Engineer: The target is a PEP-CTERM protein-sorting domain-containing protein from Microcystis.

Target sequence: MNKVAVITGLALAYFAVNVNSLQAANITYNFQGVITSGSLNGTYSGSVSFDDAAITGVDFESIPLTNISFNLLDHSFNLASADVPPVANYFDGTFIGIDYSVTSTNAFFPIANFALTSGLFNLSEAAFTYSPRLGIAGQGSLTFSKVPEPSMVIGLITLGGIGLVFRKRS

Starting binder: DKELRKIVYRIREVLVEMAKNKKEGRKNPELEKELKEAVKELVELMKENPDNPVLVITGGRVFAETFRYLKKYGIDPDFLKFVLAQ

A model of the two together, with the target as the first chain:
């Protein structure tokens, strides 16, 4: 009993330390929206990842994205698609959106260029803006949801596994 | 696009300082001048790119958000009304 408790305690400490070091480099948000104006209609969705370790929580801060996946009108876009390096924006330690713009040379894609932009100070003012190849330019909504940190998932799996072990032994 | 990000960054910086000064009861007329100059740059960038609706629409949104921010902190936005004459 005492040796099992000691081993279990060391395993939990080991996972806590390794989980913390693994997650310090990466934050992920999912996002989605719908076109609200202009000639086109449709929905879009994606995800962004970045390392928030440099965020101090003071005033406006921008950090480069480490990844973006964006699905728009049955086409996919990524970091290489960007006109300039995309960024995640923070104000007073709060995520307020991203800056990501794409100019498309694909004649079969109905949008000539588009941008995801953060609000000046608030995430609620983040938006999608587009120019179609034919017709009237427009805008759309943008809603972000933070993906739970991996440490929470690993902790739940570890606690569940430990509970099963104790149950079998009792 | 790069130019737009620089202008927007400048607008944010000035607005933050104006809000701090308003909260502390300080006046700094240089901040109004700096904001006016940054907004002029925004308007000129939009005028120089009439064929880029994404830039023009985004610029218009930045201007509207600037107005709302000033009003939120009780700062009279009258010194920016020159944009409406454009």
């Amino acid at each position: 009993m005492n040796k099992v408790a000691v081993i279990t305690g060391l395993a939990l400490a080991y996972f806590a330390v390794n989980v913390n070091s693994l997650q310090a480099a990466n934050i992920t948000y999912n996002f989605q929206g719908v076109i609200t104006s202009g000639s086109l209609n449709g929905t879009y969705s994606g995800s962004v990842s970045f390392d928030d370790a440099a965020i101090t929580g003071v005033d406006f801060e921008s950090i480069p994205l480490t990844n973006i996946s964006f699905n728009l009108l049955d086409h996919s876009f990524n970091l290489a698609s960007a006109d300039v390096p995309p960024v995640a924006n923070y104000f007073d330690g709060t995520f307020i959106g991203i800056d990501y713009s794409v100019t498309s040379t694909n004649a079969f894609f109905p949008i000539a260029n588009f941008a995801l932009t953060s609000g000046l100070f608030n995430l609620s003012e983040a938006a999608f803006t587009y120019s179609p190849r034919l017709g009237i330019a427009g805008q759309g909504s943008l809603t972000f949801s933070k993906v739970p940190e991996p440490s929470m998932v690993i902790g739940l799996i570890t606690l569940g596994g430990i509970g099963l072990v104790f149950r079998k032994r009792s | 696009d790069k130019e737009l990000r620089k202008i927007v960054y400048r607008i944010r910086e000035v607005l933050v300082e104006m809000a701090k000064n308003k909260k502390e009861g300080r006046k700094n007329p240089e901040l109004e001048k700096e904001l006016k100059e940054a907004v002029k740059e925004l308007v000129e960038l939009m005028k120089e790119n009439p064929d880029n609706p994404v830039l023009v629409i985004t610029g218009g949104r930045v201007f509207a958000e600037t107005f709302r921010y000033l009003k939120k902190y009780g700062i009279d936005p009258d010194f920016l009304k020159f944009v409406l004459a454009q």

Analyst: All structures and binding outcomes here come from computation, not measurement.

Engineer: What happens with K2L and E65N in the binder?

Analyst: Predicted affinity rises, and this variant becomes the baseline. Binder position 2 rests against target V84 either way. N65 keeps E65's packing against target L120 and loses a hydrogen bond to its backbone, but no longer puts a negative charge beside target E125. Binder R5 also gains a salt bridge to target D99. Relief of repulsion is a plausible reason, though neither substitution is isolated.

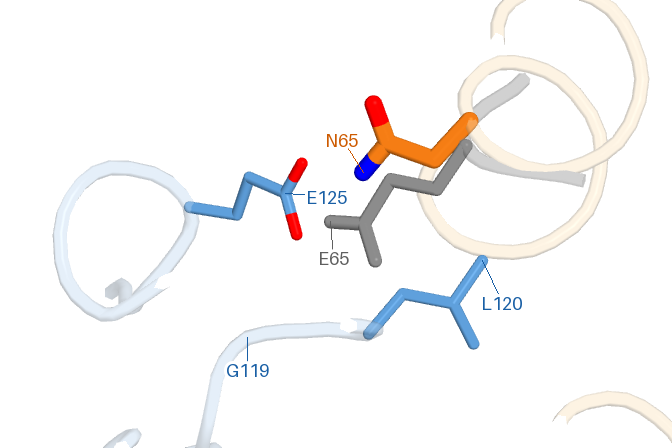
Binder E65N near target G119, L120 and E125, with the old side chain gray, the new one orange and target residues blue. Throughout, dashed lines are the polar contacts of just the one model drawn; the text goes by what most predictions agree on, which may be fewer bonds.

Engineer: How about R5D with I57N?

Analyst: That variant scores far below the baseline, with no reliable binding pose. Binder R5 had bonded to the target's P85 backbone and paired with D99, while binder I57 lay against target T129, A137 and Q139. Aspartate could repel D99, and asparagine may be too polar for the second patch.

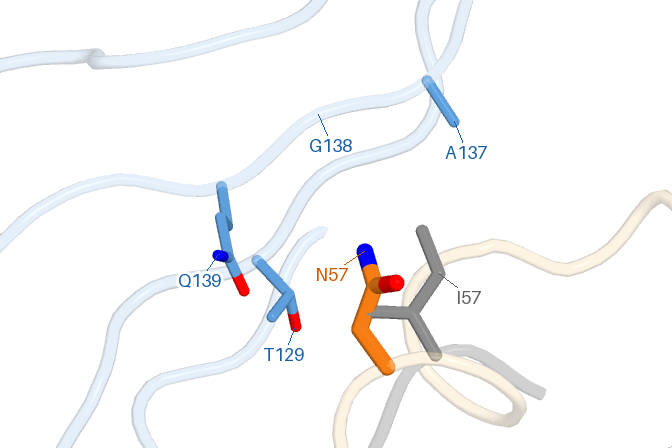
Binder I57N with target T129, A137, G138 and Q139.

Engineer: And M18V with I57L?

Analyst: Predicted affinity is about unchanged, so the baseline stays. Binder position 18 has no lasting contact in either form. L57 still covers target T129 and A137, trading Q139 for G138, which suggests this patch accepts a similarly sized hydrophobic side chain.

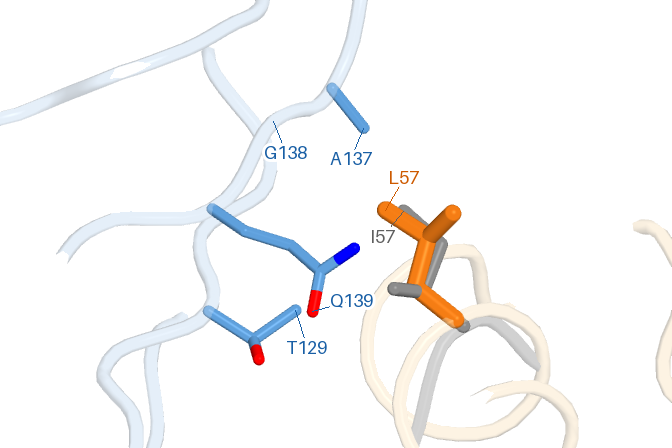
Binder I57L beside target T129, A137, G138 and Q139.

Engineer: What do E13M and R68H do?

Analyst: They are expected to enhance affinity, and both join the baseline. Binder position 13 makes no steady contact before or after, and H68 gives up R68's salt bridge to target E125. Elsewhere, binder N52 gains a hydrogen bond to target N113, while binder V16 loses contact with target F60. The contacts don't clearly explain the gain, but that salt bridge appears dispensable.

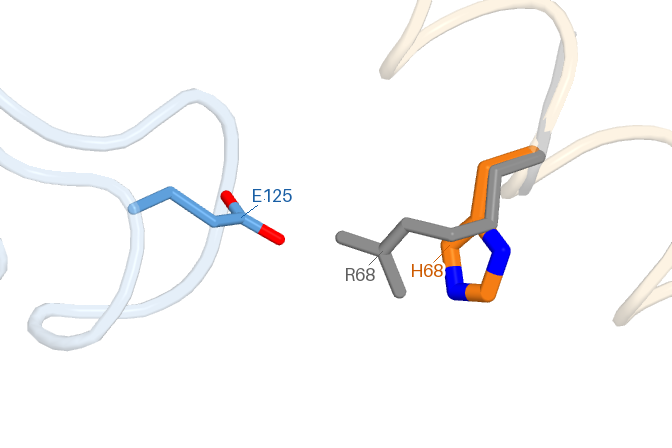
Binder R68H with target E125.

Engineer: What about K20R and F79K?

Analyst: Predicted affinity falls sharply, and the binder cannot be placed with confidence. Binder K20 only grazed target D59, and binder F79 had no stable target contact, so the interface offers little explanation. Replacing an aromatic ring with a charge might disturb the binder's own fold.

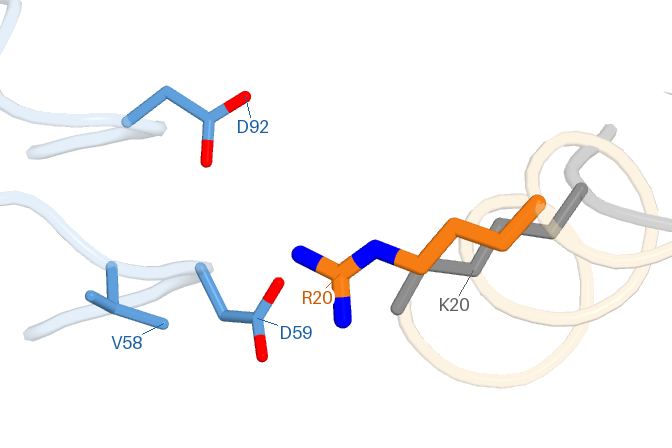
Binder K20R, overlaid on the earlier design's pose, with target V58, D59 and D92.

Engineer: How does R5Y with R12I fare?

Analyst: It is predicted to bind far more weakly, with no dependable pose. Both arginines sit on the binder's first helix. R5 bonded to target P85 and D99. R12 lay against target F60, L120 and F121 while hydrogen bonding to S118 and the backbones of G119 and L120. Tyrosine lacks the charge and isoleucine the hydrogen bond donors, so either loss could matter.

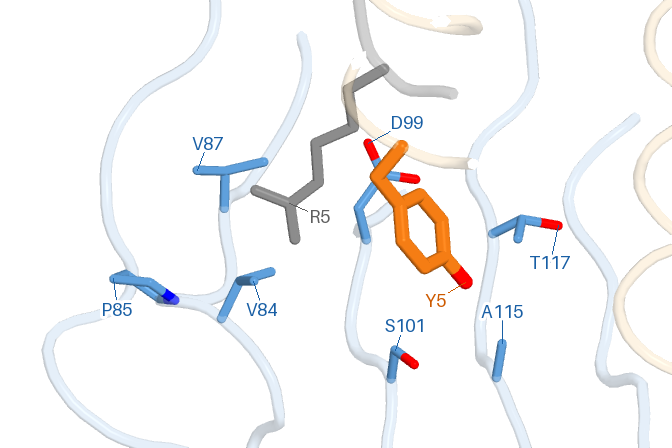
Binder R5Y among target V84, P85, D99 and S101.

Engineer: And M13L with N52D?

Analyst: This variant scores about level with the baseline and is not kept. Binder L13 just brushes target F60. In a binder loop, D52 retains only a glancing contact with target N113, so N52's hydrogen bond there seems to contribute little.

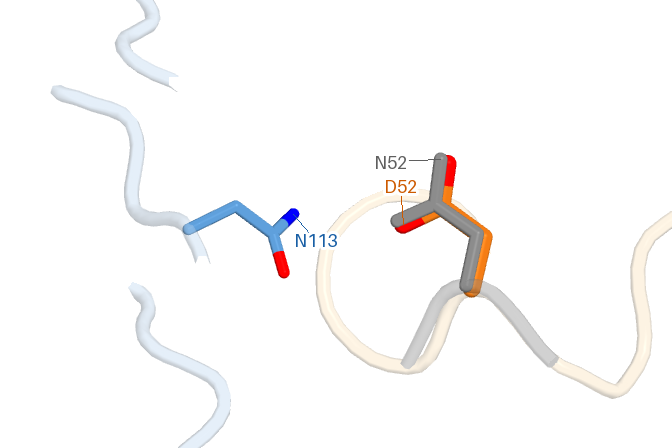
Binder N52D beside target N113.

Engineer: What if I57L comes with F67L?

Analyst: Predicted affinity holds roughly steady, and the baseline stands. Binder L57 again meets target T129, A137 and G138, and neither residue at binder position 67 engages the target consistently. Leucine again looks like an even exchange at 57.

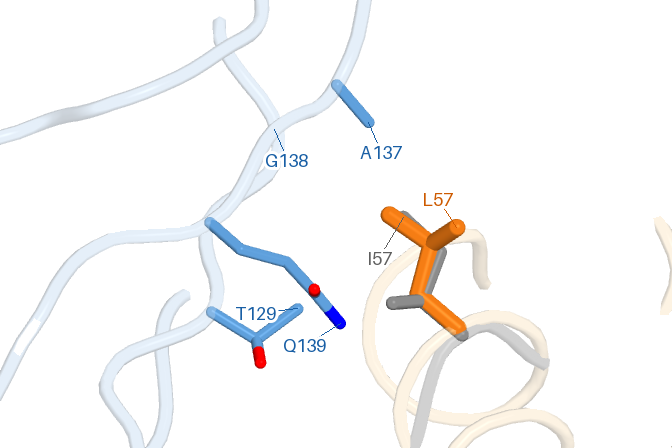
Binder I57L against target T129, A137, G138 and Q139.

Engineer: What comes of A19L and P53D?

Analyst: They are expected to reduce affinity. Binder D53 keeps proline's contacts with target S131 and A137 and adds a hydrogen bond to S131. However, binder V54 loses its contact with that serine, and binder N52 its bond to target N113. Binder position 19 has no steady target contact either way, though a larger side chain could affect helix packing. The pair leaves the cause open.

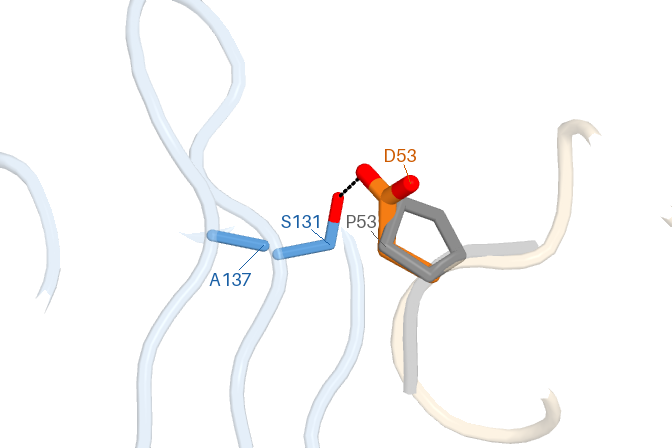
Binder P53D with target S131 and A137.

Engineer: How about L2W and R5K?

Analyst: The variant scores below the baseline. Binder W2 loses leucine's contact with target V84. Binder K5 touches target D99 but lacks arginine's salt bridge and its hydrogen bonds to the P85 and D99 backbones. Positive charge alone may not replace arginine's branched, multi-donor tip, though W2 could share the blame.

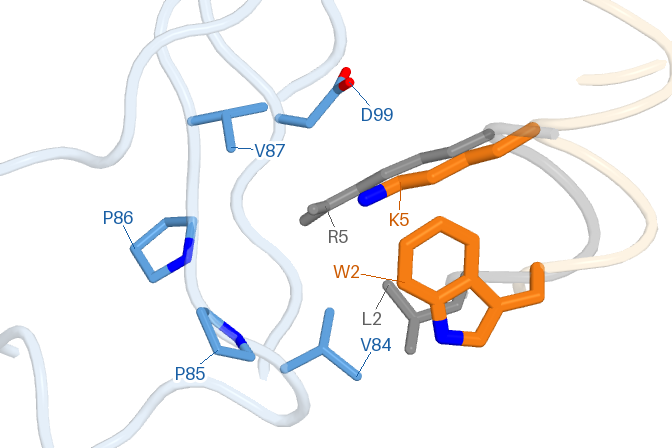
Binder R5K and L2W near target V84, P85 and D99.

Engineer: And V54L with N65V?

Analyst: Predicted affinity falls a long way. Binder V54 nestled among target N113, F114, T129, Y130 and S131. Leucine reaches A115 but leaves S131, and neighbouring binder P53 comes off target A137. Binder V65 keeps target L120 and now also meets E125. Extra bulk in a snug site may shift the helix, and valine may be a poor neighbour for a carboxylate.

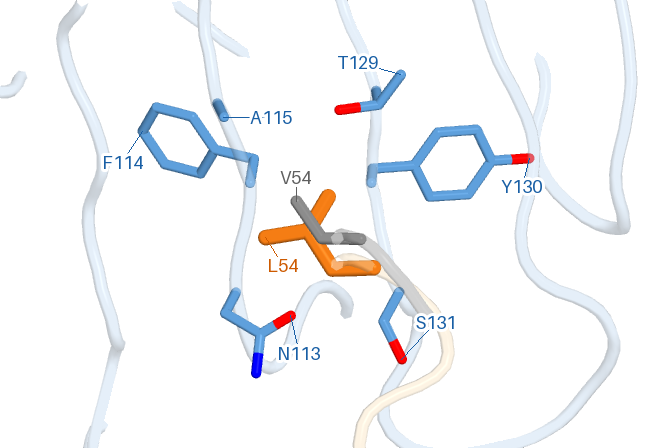
Binder V54L among target N113, F114, A115, T129, Y130 and S131.

Engineer: What about D1R with V54T?

Analyst: That pair is predicted to bind more weakly. Binder position 1 only skims target V84 and S101 in either form. Binder T54, close to valine in size, still contacts target F114 and T129 and forms hydrogen bonds with N113 and S131, but loses Y130. Those bonds may not repay the cost of stripping water from a hydroxyl, although an effect of D1R cannot be excluded.

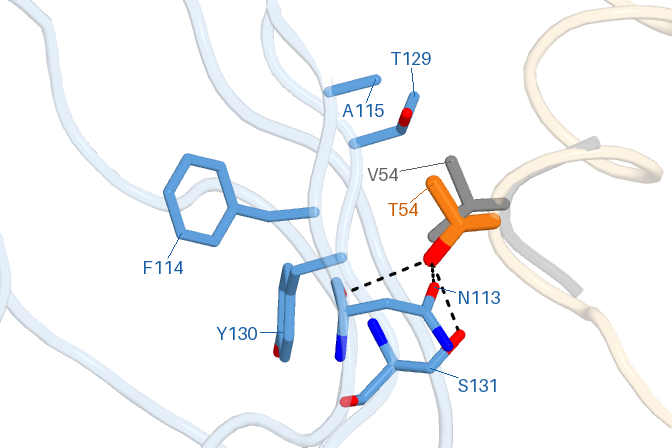
Binder V54T among target N113, F114, T129, Y130 and S131.

Engineer: How do V8F and Y69I turn out?

Analyst: They are expected to reduce affinity greatly. Binder position 8 hardly reaches target L120 with either residue. Binder I69 keeps target L120 and F121 but loses tyrosine's packing and hydrogen bond with E125, and binder N65 slips off L120. Tyrosine's ring and hydroxyl seem suited to this mixed surface, though the bulk of binder F8 may also cost something.

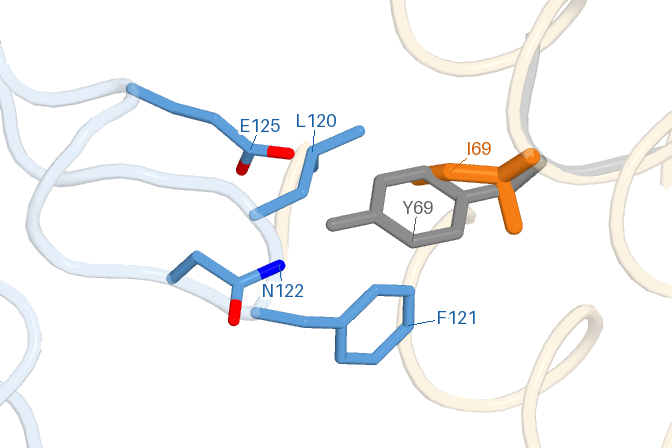
Binder Y69I with target L120, F121, N122 and E125.

Engineer: And R12K with R61A?

Analyst: This variant scores far below the baseline. Binder K12 still touches target F60 and L120, but loses F121 and the hydrogen bonds to the S118 to L120 loop. Binder R61 had bonded to target T117 and the E125 backbone while resting on A127, and alanine replaces none of that. Both polar networks vanish together, so their shares cannot be separated.

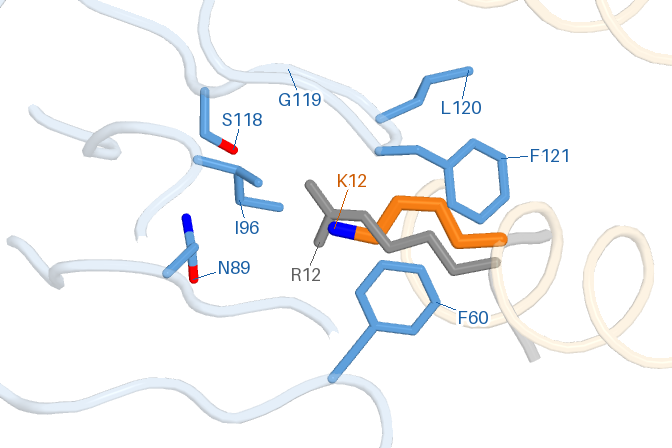
Binder R12K near target F60, S118, G119, L120 and F121.

Engineer: What happens when P53D is paired with I57L?

Analyst: Predicted affinity is essentially the same, and neither is adopted. Binder D53 again hydrogen bonds to target S131, and binder L57 swaps target Q139 for G138. Binder N52 and V54 lose the same contacts as with A19L and P53D. That hints that A19L drove the earlier drop, unless L57 compensates here.

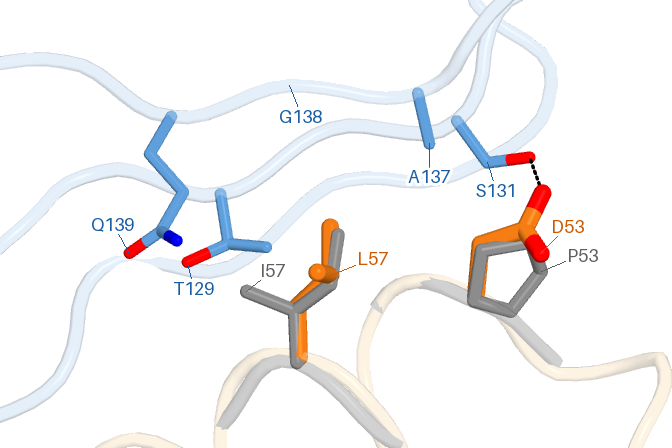
Binder I57L and P53D with target T129, S131, A137, G138 and Q139.

Engineer: What about R5I and T58H?

Analyst: The variant is predicted to bind much more weakly, and no convincing pose emerges. Isoleucine cannot reproduce binder R5's polar bonds to target P85 and D99. Histidine may also crowd the spot where binder T58 met target T117.

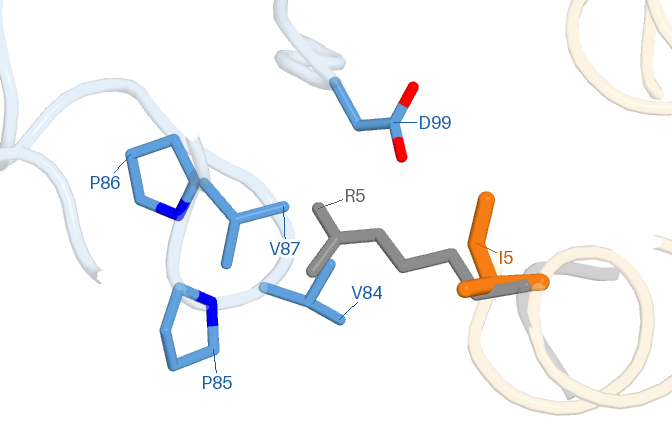
Binder R5I, overlaid on the earlier design's pose, with target V84, P85 and D99.

Engineer: Which design is best overall?

Analyst: The baseline carrying K2L, E13M, E65N and R68H, which scores far above the starting binder and has a confidently predicted interface.

Final sequence: DLELRKIVYRIRMVLVEMAKNKKEGRKNPELEKELKEAVKELVELMKENPDNPVLVITGGRVFANTFHYLKKYGIDPDFLKFVLAQ

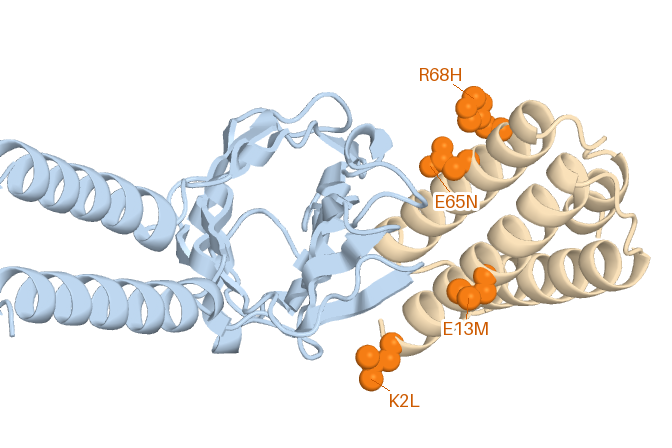
The whole final complex, with the target pale blue, the binder pale orange and side chains that differ from the start as orange spheres.

Engineer: So what does this target want from a binder?

Analyst: On the binder's first helix, the predictions favor arginine at 5, for target D99 and the P85 backbone, and at 12, for the target's S118 to F121 loop. Every variant replacing either scores lower, even with lysine, though always alongside another substitution. Binder L2, Y9, L15 and V16 supply hydrophobic cover for target V84, F60, F91 and F121.

On the binder's third helix, they favor a small nonpolar valine at 54, isoleucine or leucine at 57, and T58 and R61 facing target T117. Near target L120 and E125, they favor a neutral, polar asparagine at binder position 65 and tyrosine at 69, with no need for a salt bridge from 68.

With the caution that all substitutions come in pairs, the predictions argue against negative charge facing target D99 or E125, extra bulk or polarity at binder position 54, and giving up close packing just to add hydrogen bonds.